# Substitutions in a minibinder against LexA

The target is the repressor LexA from a Chlamydiia bacterium.

Target sequence: MHGLTQKQRTLLDFIKQCDAMPSYRTIQRKFAYASVSTVAGHIAALKKKGYLPLPKTEDGACSVPIIGVFAEGKPLELNVRSTSVVWTAKRRETLYALHVQSAQEHILEGDILVIATSTEPCDQMLCLVEIDGNAHLRRTALEGPYIRLVALSGEEQIVAKDDIIIRAHILEIIRRL

Starting binder: MRLYVRARPLPRGWLRIDVVDEDGRILARILIAPDGDAWLRIAEPGTSLPRDENPSRFRLPRR

The two are predicted to dock like this:
Amino acid sequence: MHGLTQKQRTLLDFIKQCDAMPSYRTIQRKFAYASVSTVAGHIAALKKKGYLPLPKTEDGACSVPIIGVFAEGKPLELNVRSTSVVWTAKRRETLYALHVQSAQEHILEGDILVIATSTEPCDQMLCLVEIDGNAHLRRTALEGPYIRLVALSGEEQIVAKDDIIIRAHILEIIRRL
Amino acid sequence: MRLYVRARPLPRGWLRIDVVDEDGRILARILIAPDGDAWLRIAEPGTSLPRDENPSRFRLPRR
């Protein structure tokens, strides 16, 4: 990047892979520098040029209320007054979570789904949809006036846009082991 | 895509195991408590798990 030496670029890439800022001693050992003062110089250069500190990921986290229960092929059971929460990355969309009572394939009873509210098909993403009042998890693809739905099982169907309500897309699954 | 596995001991006997991609996005995480209780988080495509996570926040609420 602008004004960085190769050593400084390599150090920045290493720092980006760490959970937290590594100590100067850790950096020294990793890159075999003769002294920590060399490391301090590289860190100062990265800071001066605006590459450090990295954006804090805690500033990008939010609590997400668990508002209901999902069961494949049944109506959503919602309780928006719930005080139970999970944590995930902050997003522009409004986020909620659901307990899984039953689902397919890699999504199991007891899982927590973290969802981002959306009314639009989310290309390449798993979506929470309602058909005839029943909730389903489907990947969606827009096809003119129709939407192609692919279940986790691989089962496909095509529905008219007016016959489906898209509620959200799925961000992550949380499971107690 | 190249993936990395990082295991990191945390204070009070916790263990955190992350699967990370080349851009530093965390795609999966196992958090293991000192009593052996454990949680798996899986990011769906196009998302990432939080980089910093308080272990108490990872415990699921009671039903």

All structures here are modeled, and every binding effect is a prediction rather than a measurement.

## The fourth strand and the following loop

Trial 1 combines the binder substitutions R41I, D52F and L60I. Judged against the starting design, the predicted hold on the target is firmer. In the fourth strand, R41 forms a salt bridge with target E172 and a hydrogen bond to the backbone of target W87. I41 gives up both, but keeps the contact with target I174 and lies against E172. In the loop, D52 only grazes target D19, whereas F52 rests on target G60 and A89, small residues that can leave room for a ring. I60 loses leucine's contacts with target I174 and R176 and just brushes W87. Added nonpolar contact may explain the gain, although no substitution is isolated. This variant becomes the working design.

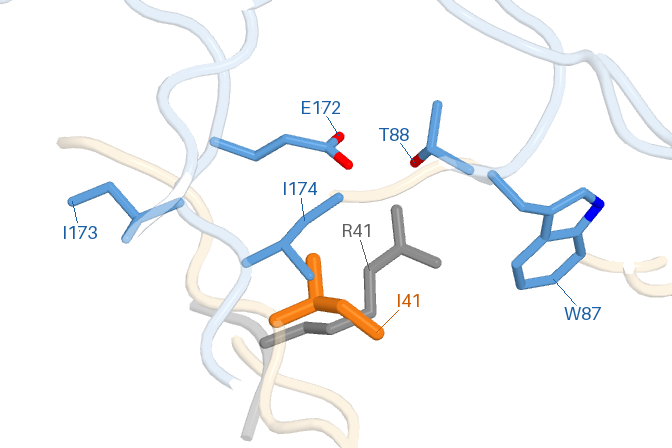
R41I beside target W87, E172 and I174, with the old side chain gray, the new one orange and target residues blue. Only one of the repeated predictions is pictured each time, with dashes for its possible hydrogen bonds; the text goes by what most predictions agree on, which may be fewer bonds.

Trial 2 introduces R8V and E53R, with which the binder is predicted to bind far less avidly. R8, in the first strand, contacts target D19, and loop residue E53 lies against the like-charged target D59. Reversing that charge might seem helpful, but the variant cannot be placed reliably on the target, so the cause is unresolved. Neither substitution is kept.

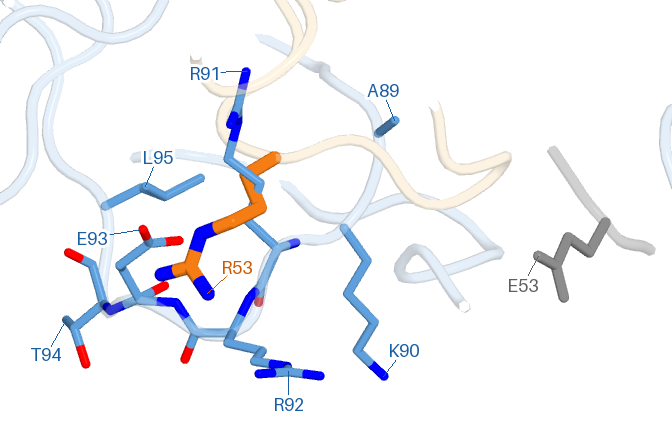
E53R near target K90, R91 and R92.

Trial 3 pairs L40S with I60V, and predicted affinity declines sharply from the working design. L40, in the fourth strand, forms a backbone hydrogen bond with target R175 and lays its side chain against target L177, while I60 only skims target W87. No dependable complex emerges. Losing the nonpolar contact with L177 to a small, polar serine is a plausible cause, though I60V may contribute.

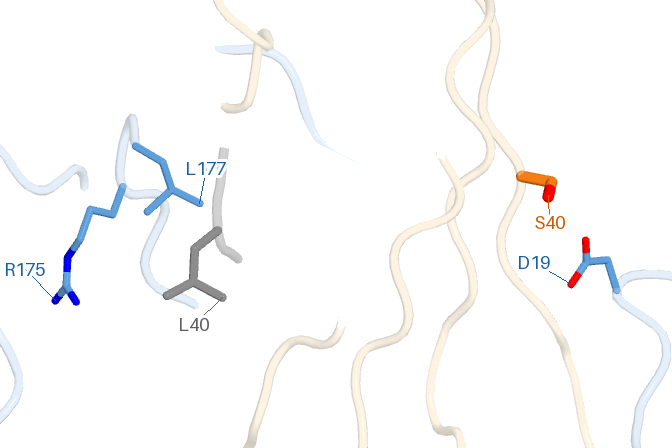
L40S beside target R175 and L177.

Trial 4 swaps in P50A and I60L, and the binder is expected to bind much like the working design. Loop residue P50 touches target A89 and R91, and alanine keeps only A89. L60 makes no persistent target contact, and binder F52 loses its contact with A89. These losses appear tolerable together, but the pair is not adopted.

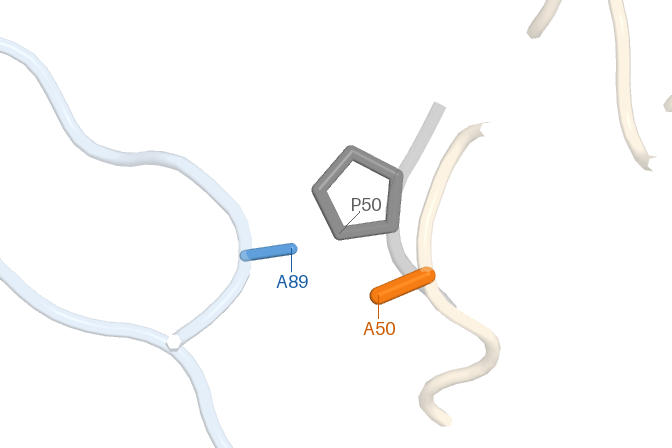
P50A beside target A89.

## The loop beside target I170 to I173

Trial 5 tests E44M, and modeled binding rises substantially. Binder E44 hydrogen-bonds to target H106 but otherwise sits against target I170, L171 and I173, a nonpolar setting for a carboxylate. M44 loses the H106 bond, retains those contacts and the backbone hydrogen bond to L171, and also reaches target E172. Binder I42 gains side-chain contact with I173. A flexible, uncharged side chain probably suits this patch because it covers the surface without burying a charge. E44M joins the working design.

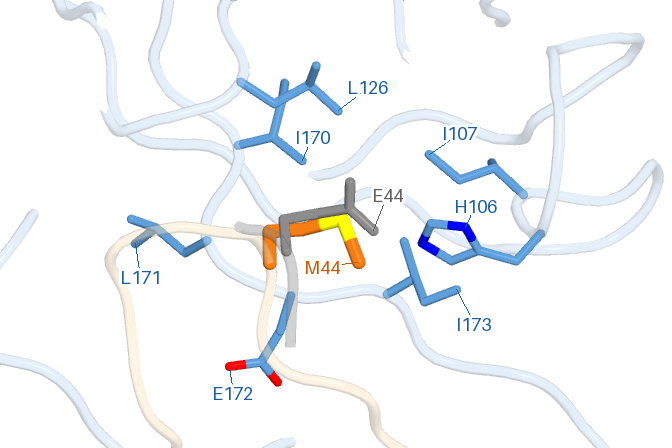
E44M among target H106, I170, L171, E172 and I173.

Trial 6 combines L40V, M44D and P50S, and the predicted hold is far looser than that of the working design. The variant has no well-defined binding position. It shortens the side chain facing target L177, returns a carboxylate to the patch around target I170 and I173, and replaces the proline beside target A89 and R91. M44D is a natural suspect after trial 5, but the effects cannot be separated. All three are dropped.

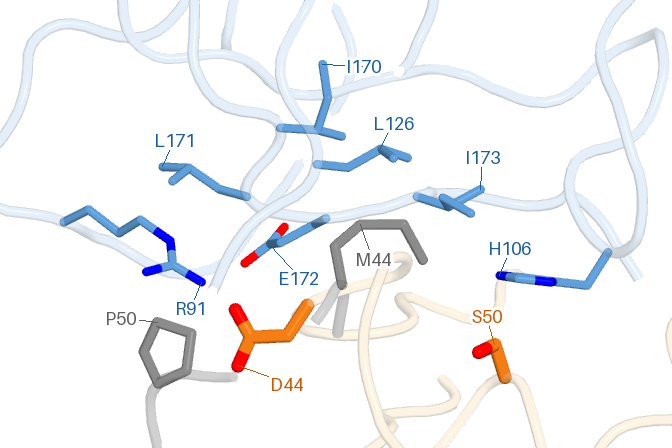
M44D and P50S, with target R91, I170, L171 and I173.

## Arginines around the binder

Trial 7 makes R29I, with which the binder is predicted to bind far less avidly. R29, in the third strand, only grazes target A89, and isoleucine makes no lasting target contact. So small a change in contacts does not explain the result. Arginine may instead support the binder's own structure, and it is retained.

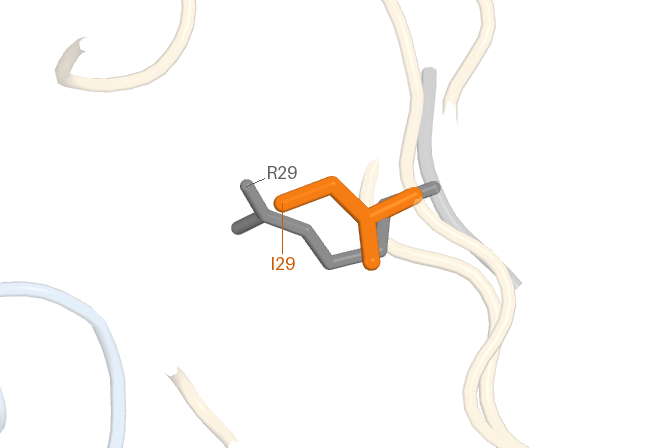
R29I in the binder.

Trial 8 pairs R2T with R51E, and computed affinity shows little departure from the working design. Position 2, near the binder's N terminus, stays off the target with either residue. Loop residue R51 hydrogen-bonds to the backbone of target D19 and contacts target T57, whereas E51 merely brushes target A89. The binder shifts on the target, and its R63 moves away from the like-charged target R176. The R51 contacts seem dispensable in this combination, which is not carried forward.

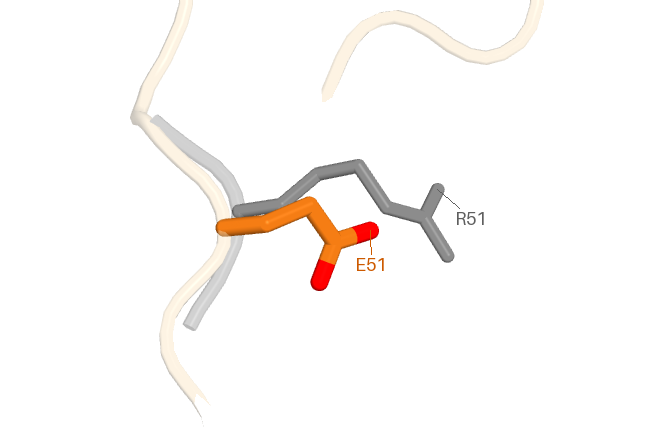
R51E in the binder.

Trial 9 swaps in R63Q, and the binder ends up with about the same predicted affinity. The C-terminal R63 lies against target R176, and glutamine removes both the contact and the pairing of positive charges. Nearby, binder P61 trades target V86 for W87, while binder R59 loses W87. Any relief from repulsion may be small or offset by lost contact. The working design is unchanged.

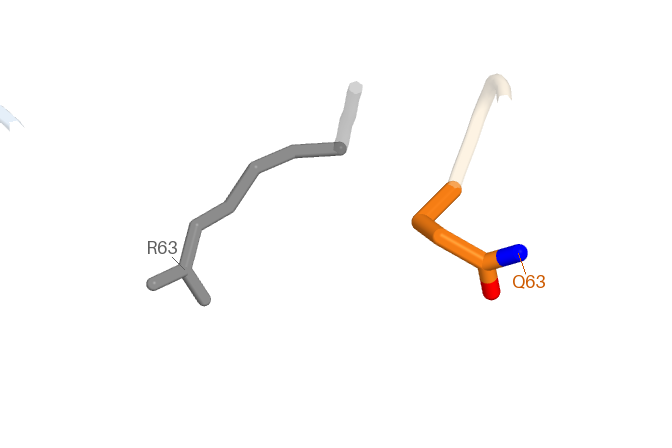
R63Q in the binder.

## Contacts with target E172, R176 and R91

Trial 10 tests L49F, and binding drops steeply in the model. Loop residue L49 rests against target E172, but phenylalanine finds no stable contact. The backbone hydrogen bond from binder G46 to target Q124 also disappears, as does the contact between binder F58 and target A61. These wider losses suggest that the larger, rigid ring disturbs how the loop sits. Leucine stays.

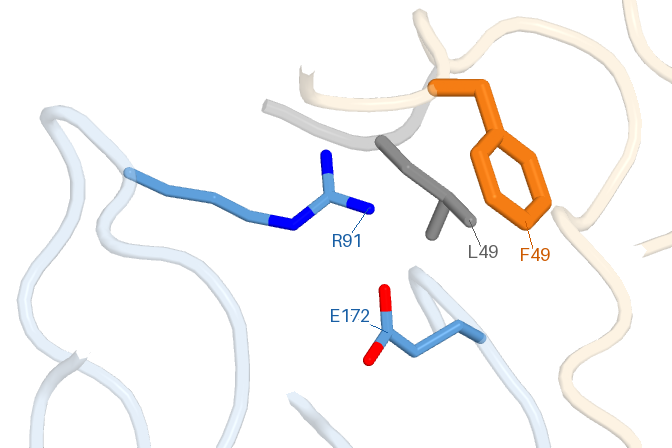
L49F near target R91 and E172.

Trial 11 combines R16L and W39L. Judged against the working design, the predicted hold is firmer. Position 16, in the second strand, has no sustained target contact before or after. In the fourth strand, W39 contacts target R176, while the smaller L39 reaches both R176 and I174. The binder's tail also adjusts: R57 meets target W87, I60 meets R176, and P61 forms a backbone hydrogen bond to R176 while leaving target V86. Leucine may fit this surface better and make room for the tail, although a contribution from R16L cannot be excluded. Both enter the working design.

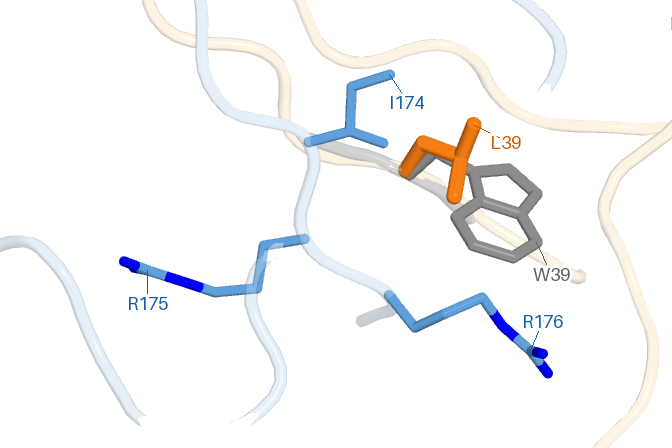
W39L beside target I174, R175 and R176.

Trial 12 makes P50E, with which the binder is predicted to bind less avidly. Glutamate keeps proline's contact with target R91 and adds a salt bridge to it, but loses target A89. The charge pairing apparently fails to make up for the lost contact or for proline's restraint on the loop. It is not kept.

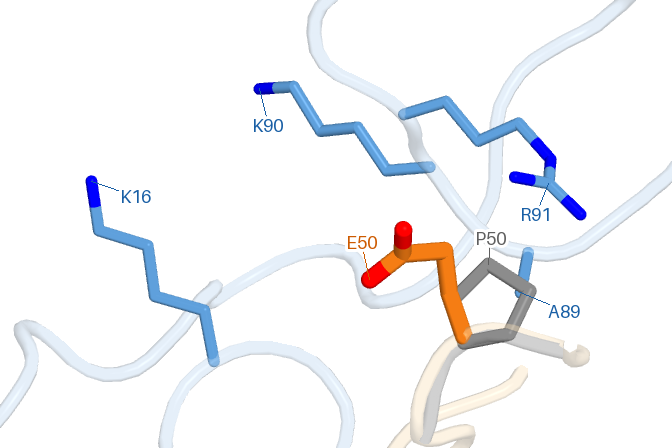
P50E near target A89, K90 and R91.

Trial 13 makes P50Q, and predicted affinity declines from the working design. Glutamine also keeps target R91 and loses A89, while binder R51 gains a hydrogen bond to the backbone of target K16. Since glutamine is neutral, charge alone is unlikely to explain trial 12. The alanine tolerated in trial 4 preserves the A89 contact, which points to a preference for compact side chains, though that trial also changes position 60. Proline remains.

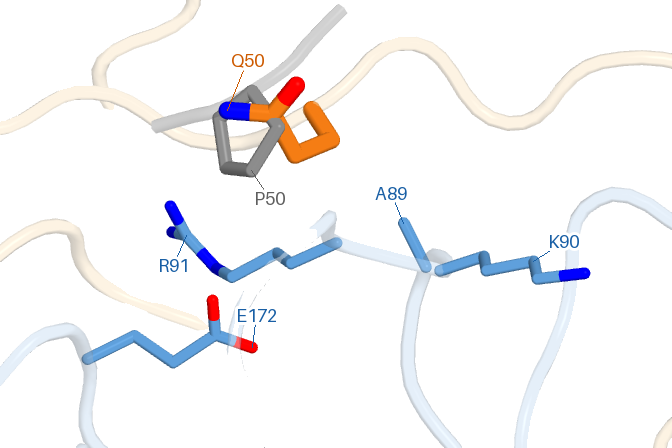
P50Q near target A89, R91 and E172.

## The strand pairing and its flanks

Trial 14 swaps in R8H, T47M and N54K, giving a much weaker predicted binder. Position 8 now lies off the target with either residue, and K54 loses asparagine's glancing contacts with target D59, G60 and A61. Loop residue T47 contacts target M125 and L171 and hydrogen-bonds to the L171 backbone. Methionine, lacking the hydroxyl, keeps only M125. The binder shifts, losing its G46 bond to target Q124, its F58 contact with target T88 and its I60 contact with target R176. Loss of the threonine anchor is a plausible but unisolated cause, and the set is discarded.

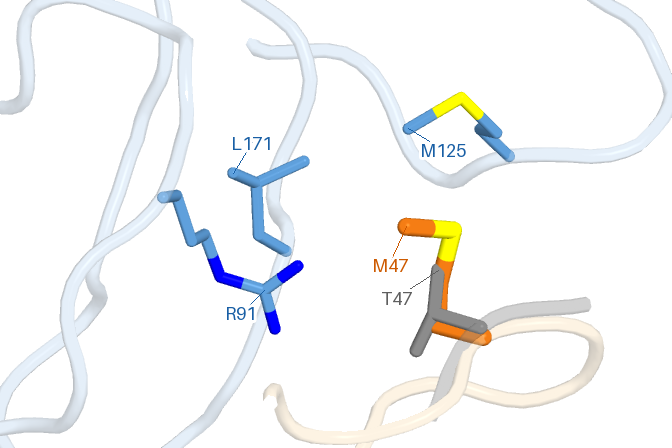
T47M near target R91, M125 and L171.

Trial 15 tests L40D, P45Y and T47L, and modeled binding falls sharply. The complex is too uncertain to assign new contacts. Aspartate puts a charge where leucine lies along target R175 and L177, and leucine at 47 cannot supply the side-chain hydrogen bond to target L171. Tyrosine adds bulk where loop residue P45 skims target Q124, M125 and L126. Any of these could contribute, and none is retained.

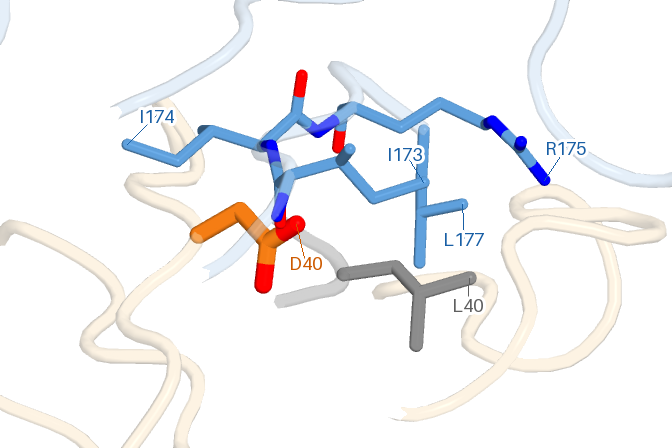
L40D beside target R175 and L177.

Trial 16 makes L40F alone, and the predicted hold is far looser than that of the working design. Phenylalanine preserves the backbone hydrogen bond to target R175 and the contacts with R175 and L177, so the contacts do not account for the loss. Together with the serine, valine and aspartate variants, this suggests that leucine's size and shape matter beyond its being nonpolar. L40 stays.

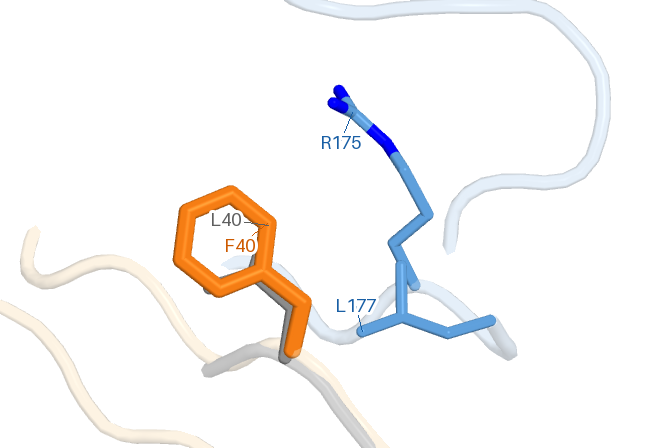
L40F beside target R175 and L177.

Trial 17 pairs R29Y with R57M, and the binder is expected to bind less avidly. Y29 loses arginine's marginal contact with target A89. In the tail, R57 lies against target W87, an arrangement that can favor a cation, while methionine only brushes it. That loss may matter, but trial 7 shows that position 29 is also sensitive. Neither substitution is kept.

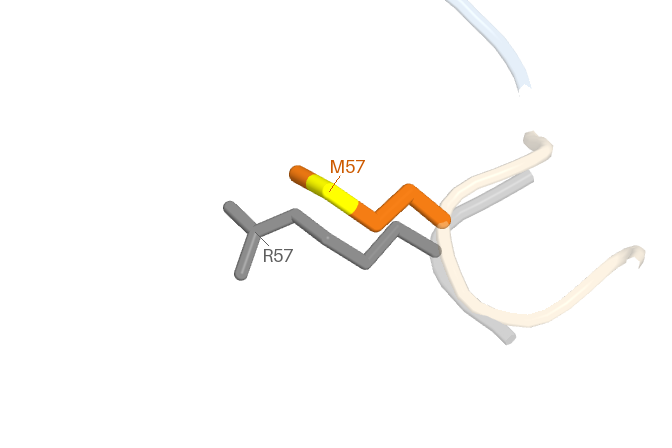
R57M in the binder.

## What the target favors

The best design overall comes from trial 11 and carries R16L, W39L, R41I, E44M, D52F and L60I. It is predicted to bind far better than the starting design, with a confidently modeled interface.

Final binder: MRLYVRARPLPRGWLLIDVVDEDGRILARILIAPDGDALLIIAMPGTSLPRFENPSRFRIPRR

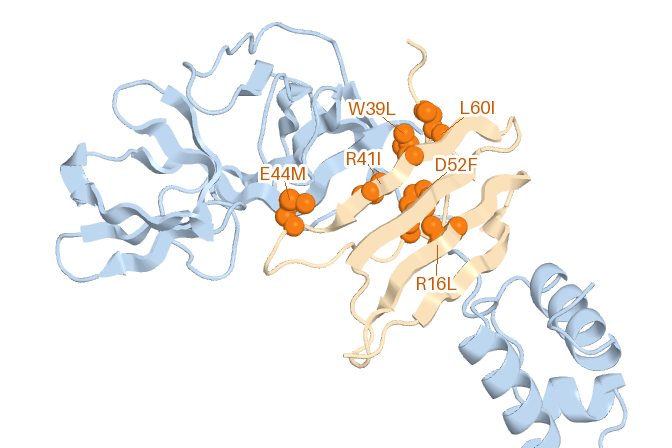
The final complex, with the target pale blue, the binder pale orange and side chains that differ from the start as orange spheres.

The predictions favor a binder that pairs with the target's C-terminal segment, with backbone hydrogen bonds from binder positions 38, 40, 42 and 44 to target L177, R175, I173 and L171. The side chains along this stretch are best nonpolar and moderate in size: leucine at 39 and 40, isoleucine at 41 and 42, and methionine at 44. The clearest single gain comes from replacing glutamate with methionine beside target I170 and I173.

In the binder's loop, the models favor G46 bonded to target Q124, a threonine hydroxyl at 47 for the target L171 backbone, leucine at 49 and a compact proline at 50. F52 covers target G60, A61 and A89, and the tail rests on target W87 and R176. Positions 2, 51 and 63 appear tolerant of the changes tried.

The predictions argue against aromatic residues at 40 or 49, long polar residues at 50 and replacement of R29. Less directly, they also disfavor small or acidic residues at 40, an acid at 44 and loss of the hydroxyl at 47. On this surface, close nonpolar fit appears to count for more than an added salt bridge.